# Reading a nanobody interface on an XRE-family regulator

The surface covered by this nanobody (VHH) was a patch of helices and connecting loops, where leucines, methionines and a tyrosine lay among charged side chains and exposed backbone. It belonged to a transcriptional regulator with an XRE-family helix-turn-helix domain, from Hyphomicrobiales.

Target sequence, possibly only part of the protein: MSDTKKAPNDVDRHVGTRIRMRRTMLGMSQEKLGEALGITFQQVQKYEKGTNRVSASRLQQISTTLGVTIDYFYAGAEAATAGAGGFAEGAAAPYEADILTGESLKLLRSFNKIRDARVRRKLAELAAAIAGSSDE

Starting nanobody: QVQLVESGGGLVQAGGSLRLSCAASGYTSSINVMGWYRQAPGKERELVAGIIIINGLTYYADSVKGRFTISRDNAKNTVYLQMNSLKPEDTAVYYCAAELPGSYLKLYWGQGTQVTVSS

The predicted pose of the binder on its target:
Amino acid sequence: MSDTKKAPNDVDRHVGTRIRMRRTMLGMSQEKLGEALGITFQQVQKYEKGTNRVSASRLQQISTTLGVTIDYFYAGAEAATAGAGGFAEGAAAPYEADILTGESLKLLRSFNKIRDARVRRKLAELAAAIAGSSDE
Amino acid sequence: QVQLVESGGGLVQAGGSLRLSCAASGYTSSINVMGWYRQAPGKERELVAGIIIINGLTYYADSVKGRFTISRDNAKNTVYLQMNSLKPEDTAVYYCAAELPGSYLKLYWGQGTQVTVSS
Repeated sequence: MSDTKKAPNDVDRHVGTRIRMRRTMLGMSQEKLGEALGITFQQVQKYEKGTNRVSASRLQQISTTLGVTIDYFYAGAEAATAGAGGFAEGAAAPYEADILTGESLKLLRSFNKIRDARVRRKLAELAAAIAGSSDE
Repeated sequence: QVQLVESGGGLVQAGGSLRLSCAASGYTSSINVMGWYRQAPGKERELVAGIIIINGLTYYADSVKGRFTISRDNAKNTVYLQMNSLKPEDTAVYYCAAELPGSYLKLYWGQGTQVTVSS
């Protein structure tokens, strides 16, 4: 509720990280991104740090500007589960982050460094097979 | 699979111009981004210019703004880099790069073309 407006949370930080990752992969400056969005580079910095929450309409504008879909910003999301709750800080929420461990994040970082999309696809297929796909 | 073929590199005097071309072939539907990067000896590869295909947004390294222009031929999956007012520090291998759908953090690279600017 109103308390979430006053402090950044893990989702805001994750979205900001994804914005920064995409922008830097392209080699685009914060100034250029701000120009394209009609905002200052300082506001881009705040979005990237997660200190300002990005509105849904602004995130749509960012996705169009950076040539990605909205889903990109939530990929790898230990906190991107859209739950109505589960932000009881502290005890219970970590137990439901079944796809996001330190090992998973390390794997995703290494996976994302692979230039060849065919290799990435084959690695994803291999992981699915190892995870217990028992199909013929 | 996408193949990227650069052309147009060469030797030019300072103050001169070159036009680089990059043709993408193979799996060409929905290329998201195309661009030019360069690598001088002993340095890391750096952005020169890029274009986001869906919206036509162009972006440039500060060191080339006003001198270089990226453009594309919509019909041929080809991008160009017009390089004017060349300086010796522009000497590098220039690489074409493209992003395929679903690989938002990954670029495919061409073989590179040498640009040498003599003083």

Every structure and binding outcome described here was computed, and none was measured. Residues are numbered sequentially along each chain, without an antibody numbering scheme. All replacements were in the binder, and each variant was built on and compared with the best design so far, the incumbent.

## 1. N55→S + L57→V + S103→Y

In CDR2, N55 hydrogen-bonded to the backbone of target T64, and L57 grazed target M28, A36 and T65. S103, in CDR3, had no stable contact. Taken together, the replacements appeared to disfavor binding in the prediction. No reliable docked arrangement emerged. Shortening both CDR2 side chains may have loosened that loop's hold.

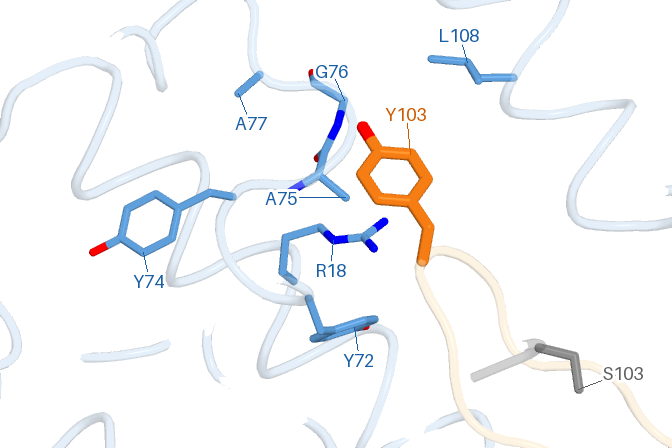
Overlay of S103→Y near target R18, Y72 and Y74, with the old side chain gray, the new one orange and target residues blue. These views use one predicted model apiece and draw its polar contacts as dashes; only those that persist from model to model count as bonds in the text.

## 2. L57→V + S103→Y + L105→G

The lightly engaged L57 and free S103 changed alongside CDR3's L105, which rested against target M21 and Y72. The predicted affinity trailed the incumbent's by a wide margin. The binder could not be placed with confidence. Glycine removed a hydrophobic side chain and added flexibility, but its share of the loss could not be separated.

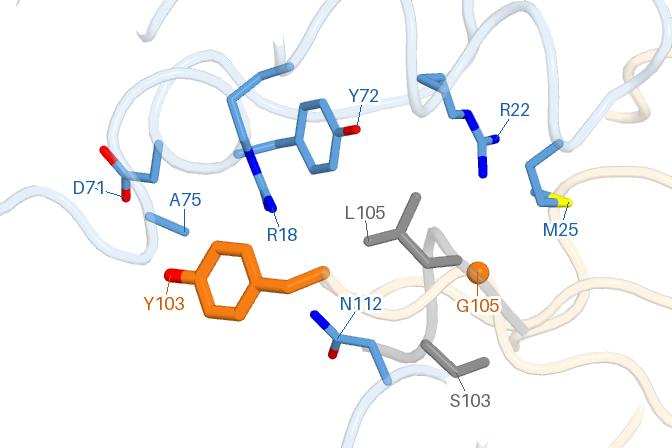
Overlay of S103→Y + L105→G near target R22, M25 and Y72.

## 3. Y59→F + L105→I + Y108→F

CDR2's Y59 lay against target L26, M28 and K32. In CDR3, L105 met target M21 and Y72, while Y108 had no lasting partner. The binder was now predicted to bind far less readily, and its position was uncertain. Even these conservative changes, two lost hydroxyls and a relocated branch, may have disturbed a close fit.

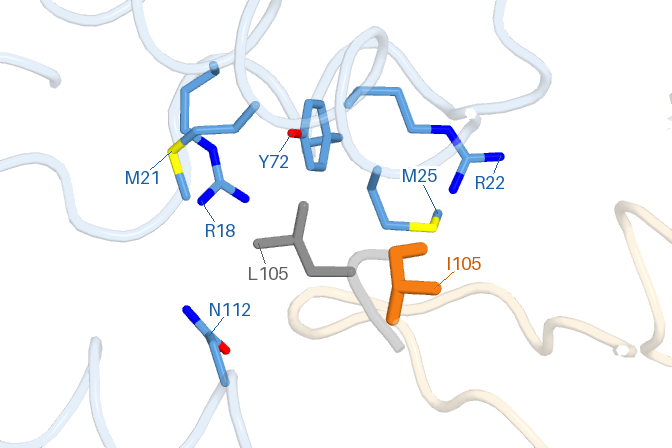
Overlay of L105→I near target M21, M25 and Y72.

## 4. L57→P + Y104→H + L105→E

CDR3's Y104 packed against target R22, V68 and Y72, hydrogen-bonded to the backbone of target T69, and bonded through its own backbone to target R22. L105 adjoined target M21 and Y72, while L57 made only glancing contacts. The model suggested that this set severely hindered recognition, and it gave no dependable complex. Histidine shortened the ring's reach, glutamate brought charge to a nonpolar contact, and proline constrained CDR2; any could have contributed.

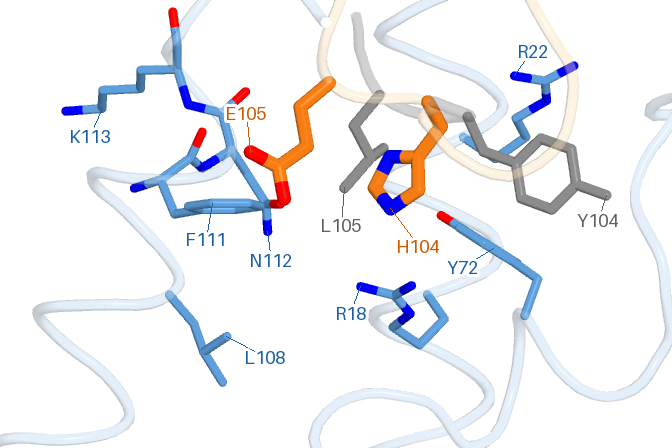
Overlay of Y104→H + L105→E near target R18, R22 and Y72.

## 5. I52→Y + N55→Q + K106→W

In CDR2, I52 sat against target L66 and N55 bonded to the backbone of target T64. CDR3's K106 brushed target M25. For this variant, binding was expected to be much weaker than the incumbent's. Its docking was unresolved. All three side chains grew, so crowding, perhaps near target L66, was a plausible cause.

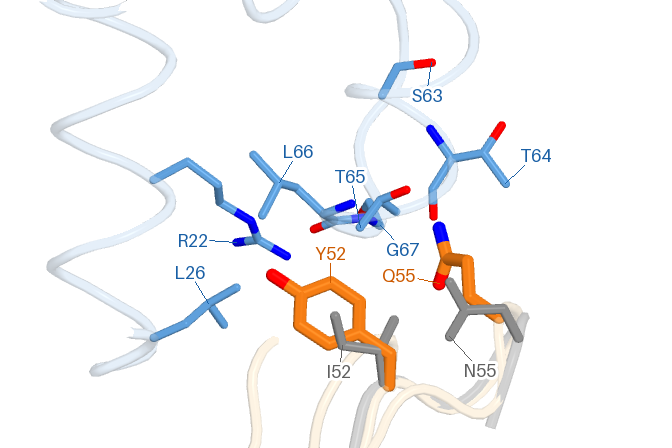
Overlay of I52→Y + N55→Q near target T64, T65 and L66.

## 6. Y104→G + L107→G

Y104 bridged target R22, V68, T69 and Y72, and L107, farther along CDR3, leaned on target M25. As a pair, the replacements appeared to disfavor predicted binding strongly. No trustworthy placement remained. Two glycines probably stripped away buried surface while making the loop harder to order.

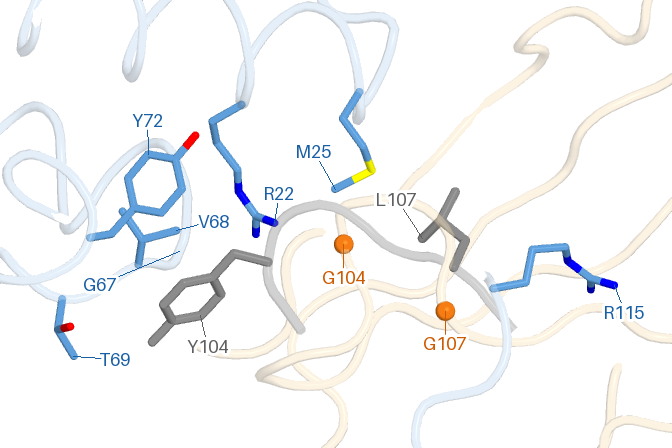
Overlay of Y104→G + L107→G near target R22, M25, V68 and Y72.

## 7. I54→V + P101→R + S103→G

None of these residues, I54 in CDR2 or P101 and S103 in CDR3, touched the target consistently. The computed affinity fell below the incumbent's. The binder shifted, V54 just reached target T64, and R101 and G103 found no partner. Unchanged L105 lost its packing on target Y72. Removing a proline and adding a glycine may have altered CDR3's shape, an indirect way to affect an interface.

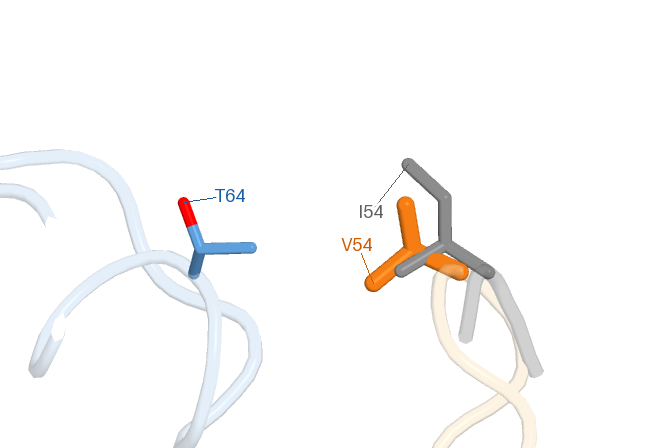
Overlay of I54→V beside target T64.

## 8. V33→I + Y104→K + L105→F

CDR1's V33 packed on target L26, while Y104 and L105 covered the patch around target R22 and Y72. The modelled binder bound much less readily and had no well-defined position. Lysine offered no ring and would bring positive charge near target R22, although the two enlarged hydrophobic residues might also have fitted poorly.

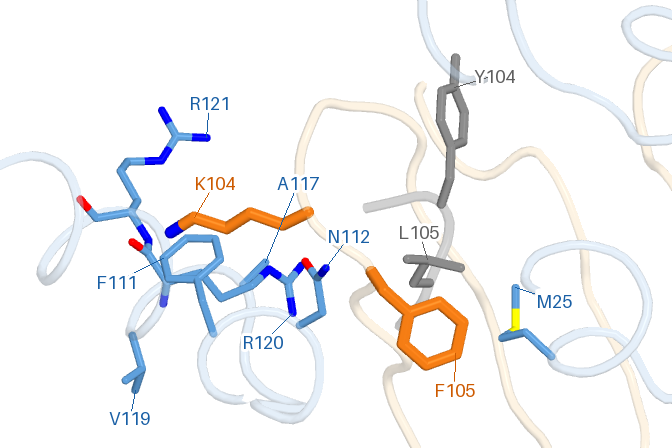
Overlay of Y104→K + L105→F near target M25, F111 and N112.

## 9. T58→D + Y59→H + Y108→F

In CDR2, T58 skimmed target K32 and Y59 covered target L26, M28 and K32. Y108 had no regular contact. The model suggested that the combination greatly hindered recognition, leaving the complex unresolved. Aspartate near a lysine might seem attractive, but the smaller, more polar histidine may have covered the leucine and methionine poorly.

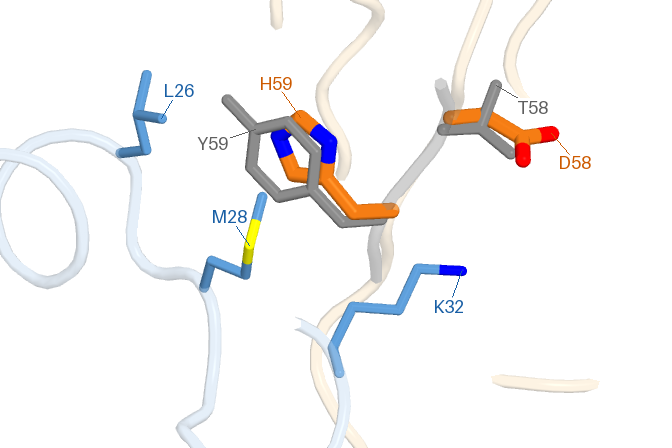
Overlay of T58→D + Y59→H near target L26, M28 and K32.

## 10. N55→S + S103→Y + L105→G

N55 bonded to the backbone of target T64, S103 was unengaged, and L105 lay on target M21 and Y72. Binding was expected to be stronger than the incumbent's, and all three replacements were carried forward.

The binder settled differently. S55 lightly touched target T64 and T65, G105 grazed target R22 and M25, and Y103 had no stable partner. Y104 lost its backbone bond to target R22, and L107 left target M25. These contacts did not explain the gain. Each replacement had already appeared in a poorer variant, so the benefit seemed to depend on the combination.

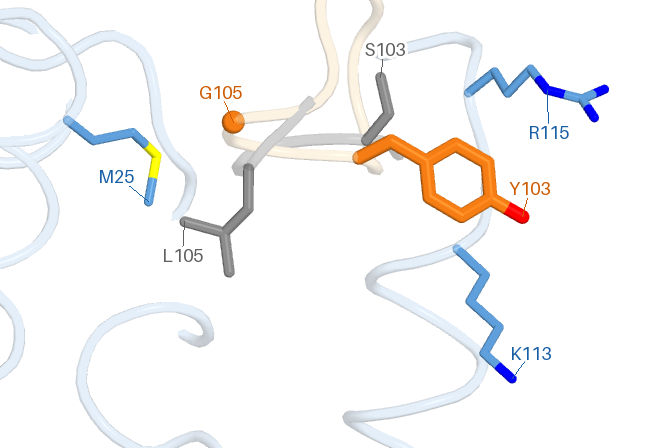
Overlay of S103→Y + L105→G near target M25, K113 and R115.

## 11. T28→Y + L57→Q

Binder T28, in CDR1, had no persistent contact. In the new incumbent, L57 packed against target M28, K32 and A36. Together, the replacements appeared to disfavor binding heavily in the prediction. Y28 stayed unengaged and Q57 only brushed those three residues and target T65, although S55 gained packing on target T64. A polar amide probably suited this largely nonpolar spot less well, but an indirect effect of Y28 could not be excluded.

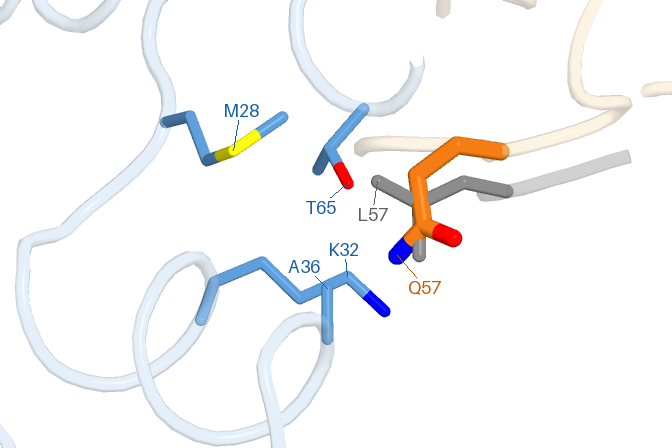
L57→Q beside target M28, K32, A36 and T65.

## 12. Y59→D + E99→H

Y59 rested on target L26, M28 and K32, and CDR3's E99 formed a salt bridge with target R22. The predicted affinity lagged far behind the incumbent's, with no credible docking. The likely costs were twofold: aspartate could not supply a ring's nonpolar surface, and histidine lacked the negative charge that complemented arginine.

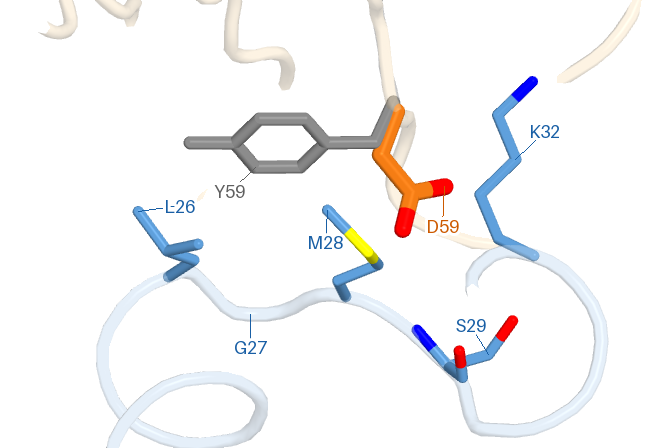
Overlay of Y59→D near target L26, M28 and K32.

## 13. Y59→M + P101→D + G102→T

Y59, on the same target patch, changed with P101 and G102, two CDR3 residues without steady contacts. The binder was predicted to bind far less readily and could not be positioned reliably. Methionine kept hydrophobicity but lost the flat ring. Replacing proline and glycine may also have reshaped CDR3.

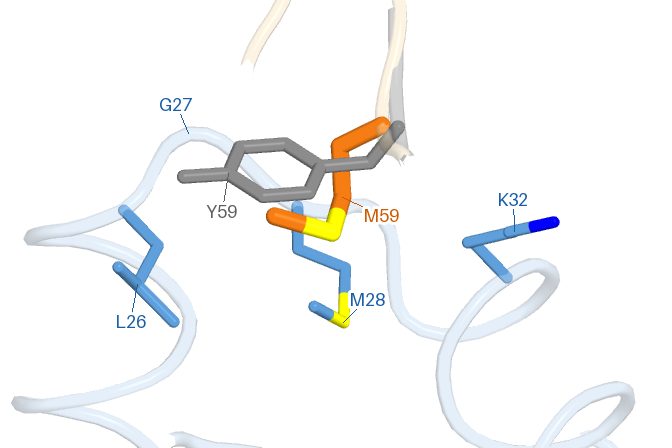
Overlay of Y59→M near target L26, M28 and K32.

## 14. I53→T + S55→N + K106→V

S55 lightly touched target T64 and T65, while I53 in CDR2 and K106 in CDR3 had no stable partners. The model suggested that recognition was essentially unaffected, and the incumbent stayed. The restored N55 regained its bond to the backbone of target T64, but the binder shifted and I52 lost its packing on target L66. T53 and V106 remained unengaged. The gained and lost interactions may have cancelled.

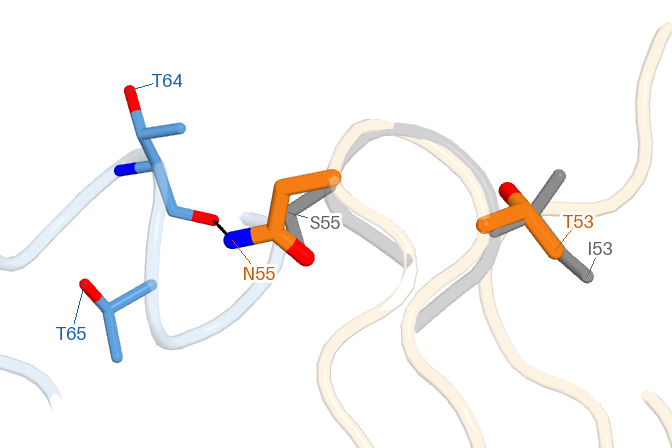
Overlay of I53→T + S55→N near target T64 and T65.

## 15. N32→Q + V33→F + Y104→T

In CDR1, binder N32 hydrogen-bonded to the backbone of target G67, and V33 met target L26. Y104 still packed on target R22, V68 and Y72 and bonded to the backbone of target T69. Binding was expected to be much weaker than the incumbent's, and no convincing complex formed in the model. Threonine probably could not span the tyrosine's site, while the larger CDR1 residues may have crowded theirs.

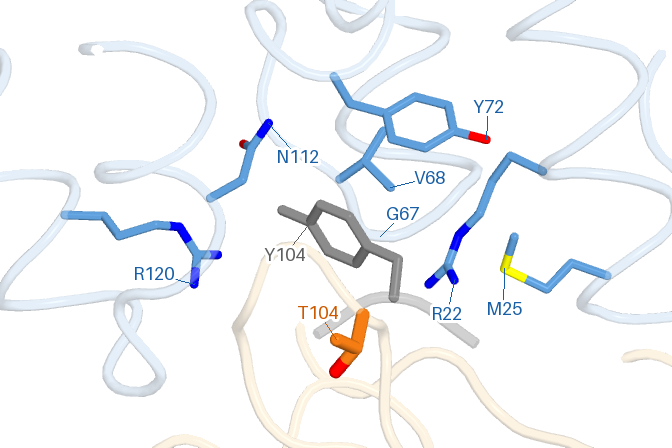
Overlay of Y104→T near target R22, V68 and Y72.

## 16. T28→A + N32→Q

Binder T28 had no regular partner, and binder N32 bonded to the backbone of target G67. Taken as a pair, the replacements appeared to disfavor computed binding sharply. The placement was again uncertain. Glutamine's extra methylene may have put its amide out of register, though both variants altering binder position 28 fared badly, so a role in CDR1's shape remained possible.

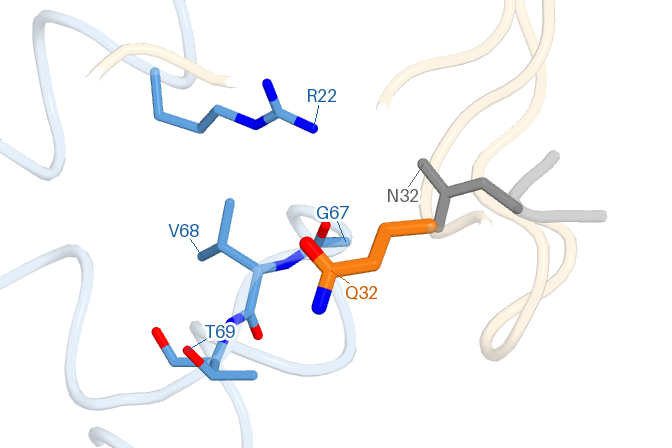
N32→Q beside target R22, G67, V68 and T69.

## 17. P101→L + Y103→R

Neither CDR3 residue made a lasting contact. The predicted affinity roughly equalled the incumbent's, and the pair was not kept. L101 and R103 were likewise unengaged, which probably explained why such different chemistry was tolerated.

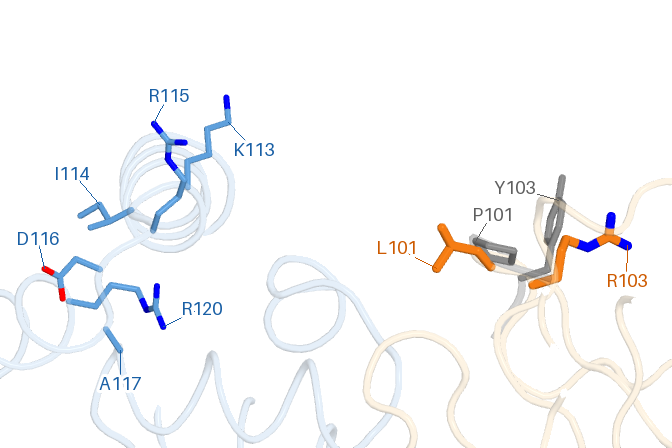
P101→L + Y103→R near target K113, R115 and D116.

## 18. L57→V + K106→L

L57 packed on target M28, K32 and A36, while K106 had no stable contact. The binder was now predicted to bind more readily, and both replacements were kept.

The binder shifted, V57 packed only on target A36, L106 found no steady partner, and binder N32 lost its bond to target G67. The contacts offered no clear explanation. Valine may have suited the new orientation, or removing a lysine may have eased repulsion from the target's basic residues. L57→V had also appeared in variants 1 and 2, so any benefit probably depended on its companions.

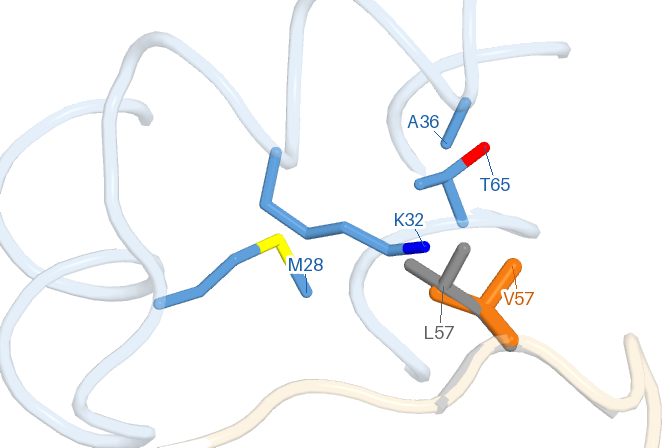
Overlay of L57→V near target M28, K32, A36 and T65.

## The best design

Variant 18 was best overall, carrying N55→S + L57→V + S103→Y + L105→G + K106→L. Its predicted binding was far better than the starting nanobody's, with moderate confidence in the interface.

Final nanobody: QVQLVESGGGLVQAGGSLRLSCAASGYTSSINVMGWYRQAPGKERELVAGIIIISGVTYYADSVKGRFTISRDNAKNTVYLQMNSLKPEDTAVYYCAAELPGYYGLLYWGQGTQVTVSS

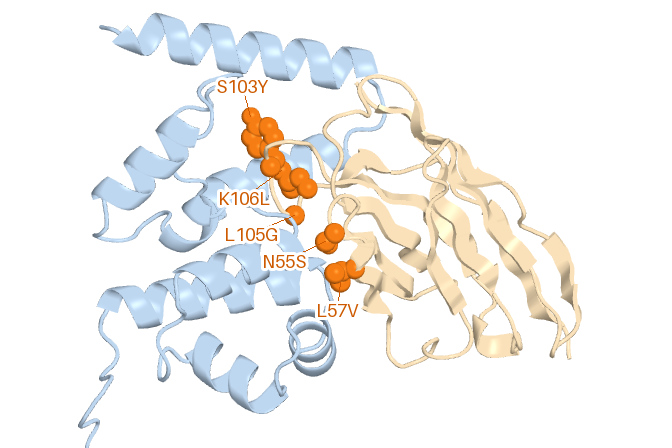
The final complex, with the target pale blue, the binder pale orange and side chains that differ from the start as orange spheres.

## What this target wants from a binder

The predictions favored nonpolar cover around target L26. In the final model, binder V33, I52 and Y59 all packed there, with I52 also reaching target L66 and Y59 reaching target M28. Framework L47 lay against target G27. Nearby, small residues sufficed: S55 met target T64, and V57 met target A36.

Around target R22, the predictions favored an acid and an aromatic ring. Binder E99 supplied the salt bridge, while Y104 packed on target R22, V68 and Y72 and bonded to the backbone of target T69. The backbones of binder T58 and L107 added hydrogen bonds to target K32 and N112, respectively.

The changes to avoid, by these predictions, were replacing binder Y59 or Y104, removing E99's charge, enlarging residues 32, 33 or 52, and putting a polar side chain at 57. Each came with other replacements, so none was individually shown to be at fault. Binder positions 101, 103 and 106 allowed more variety in some backgrounds. Both improvements shifted the binder and gave up some contacts, so the predictions favored combinations that fitted as a whole while keeping the two tyrosines and the salt bridge in place.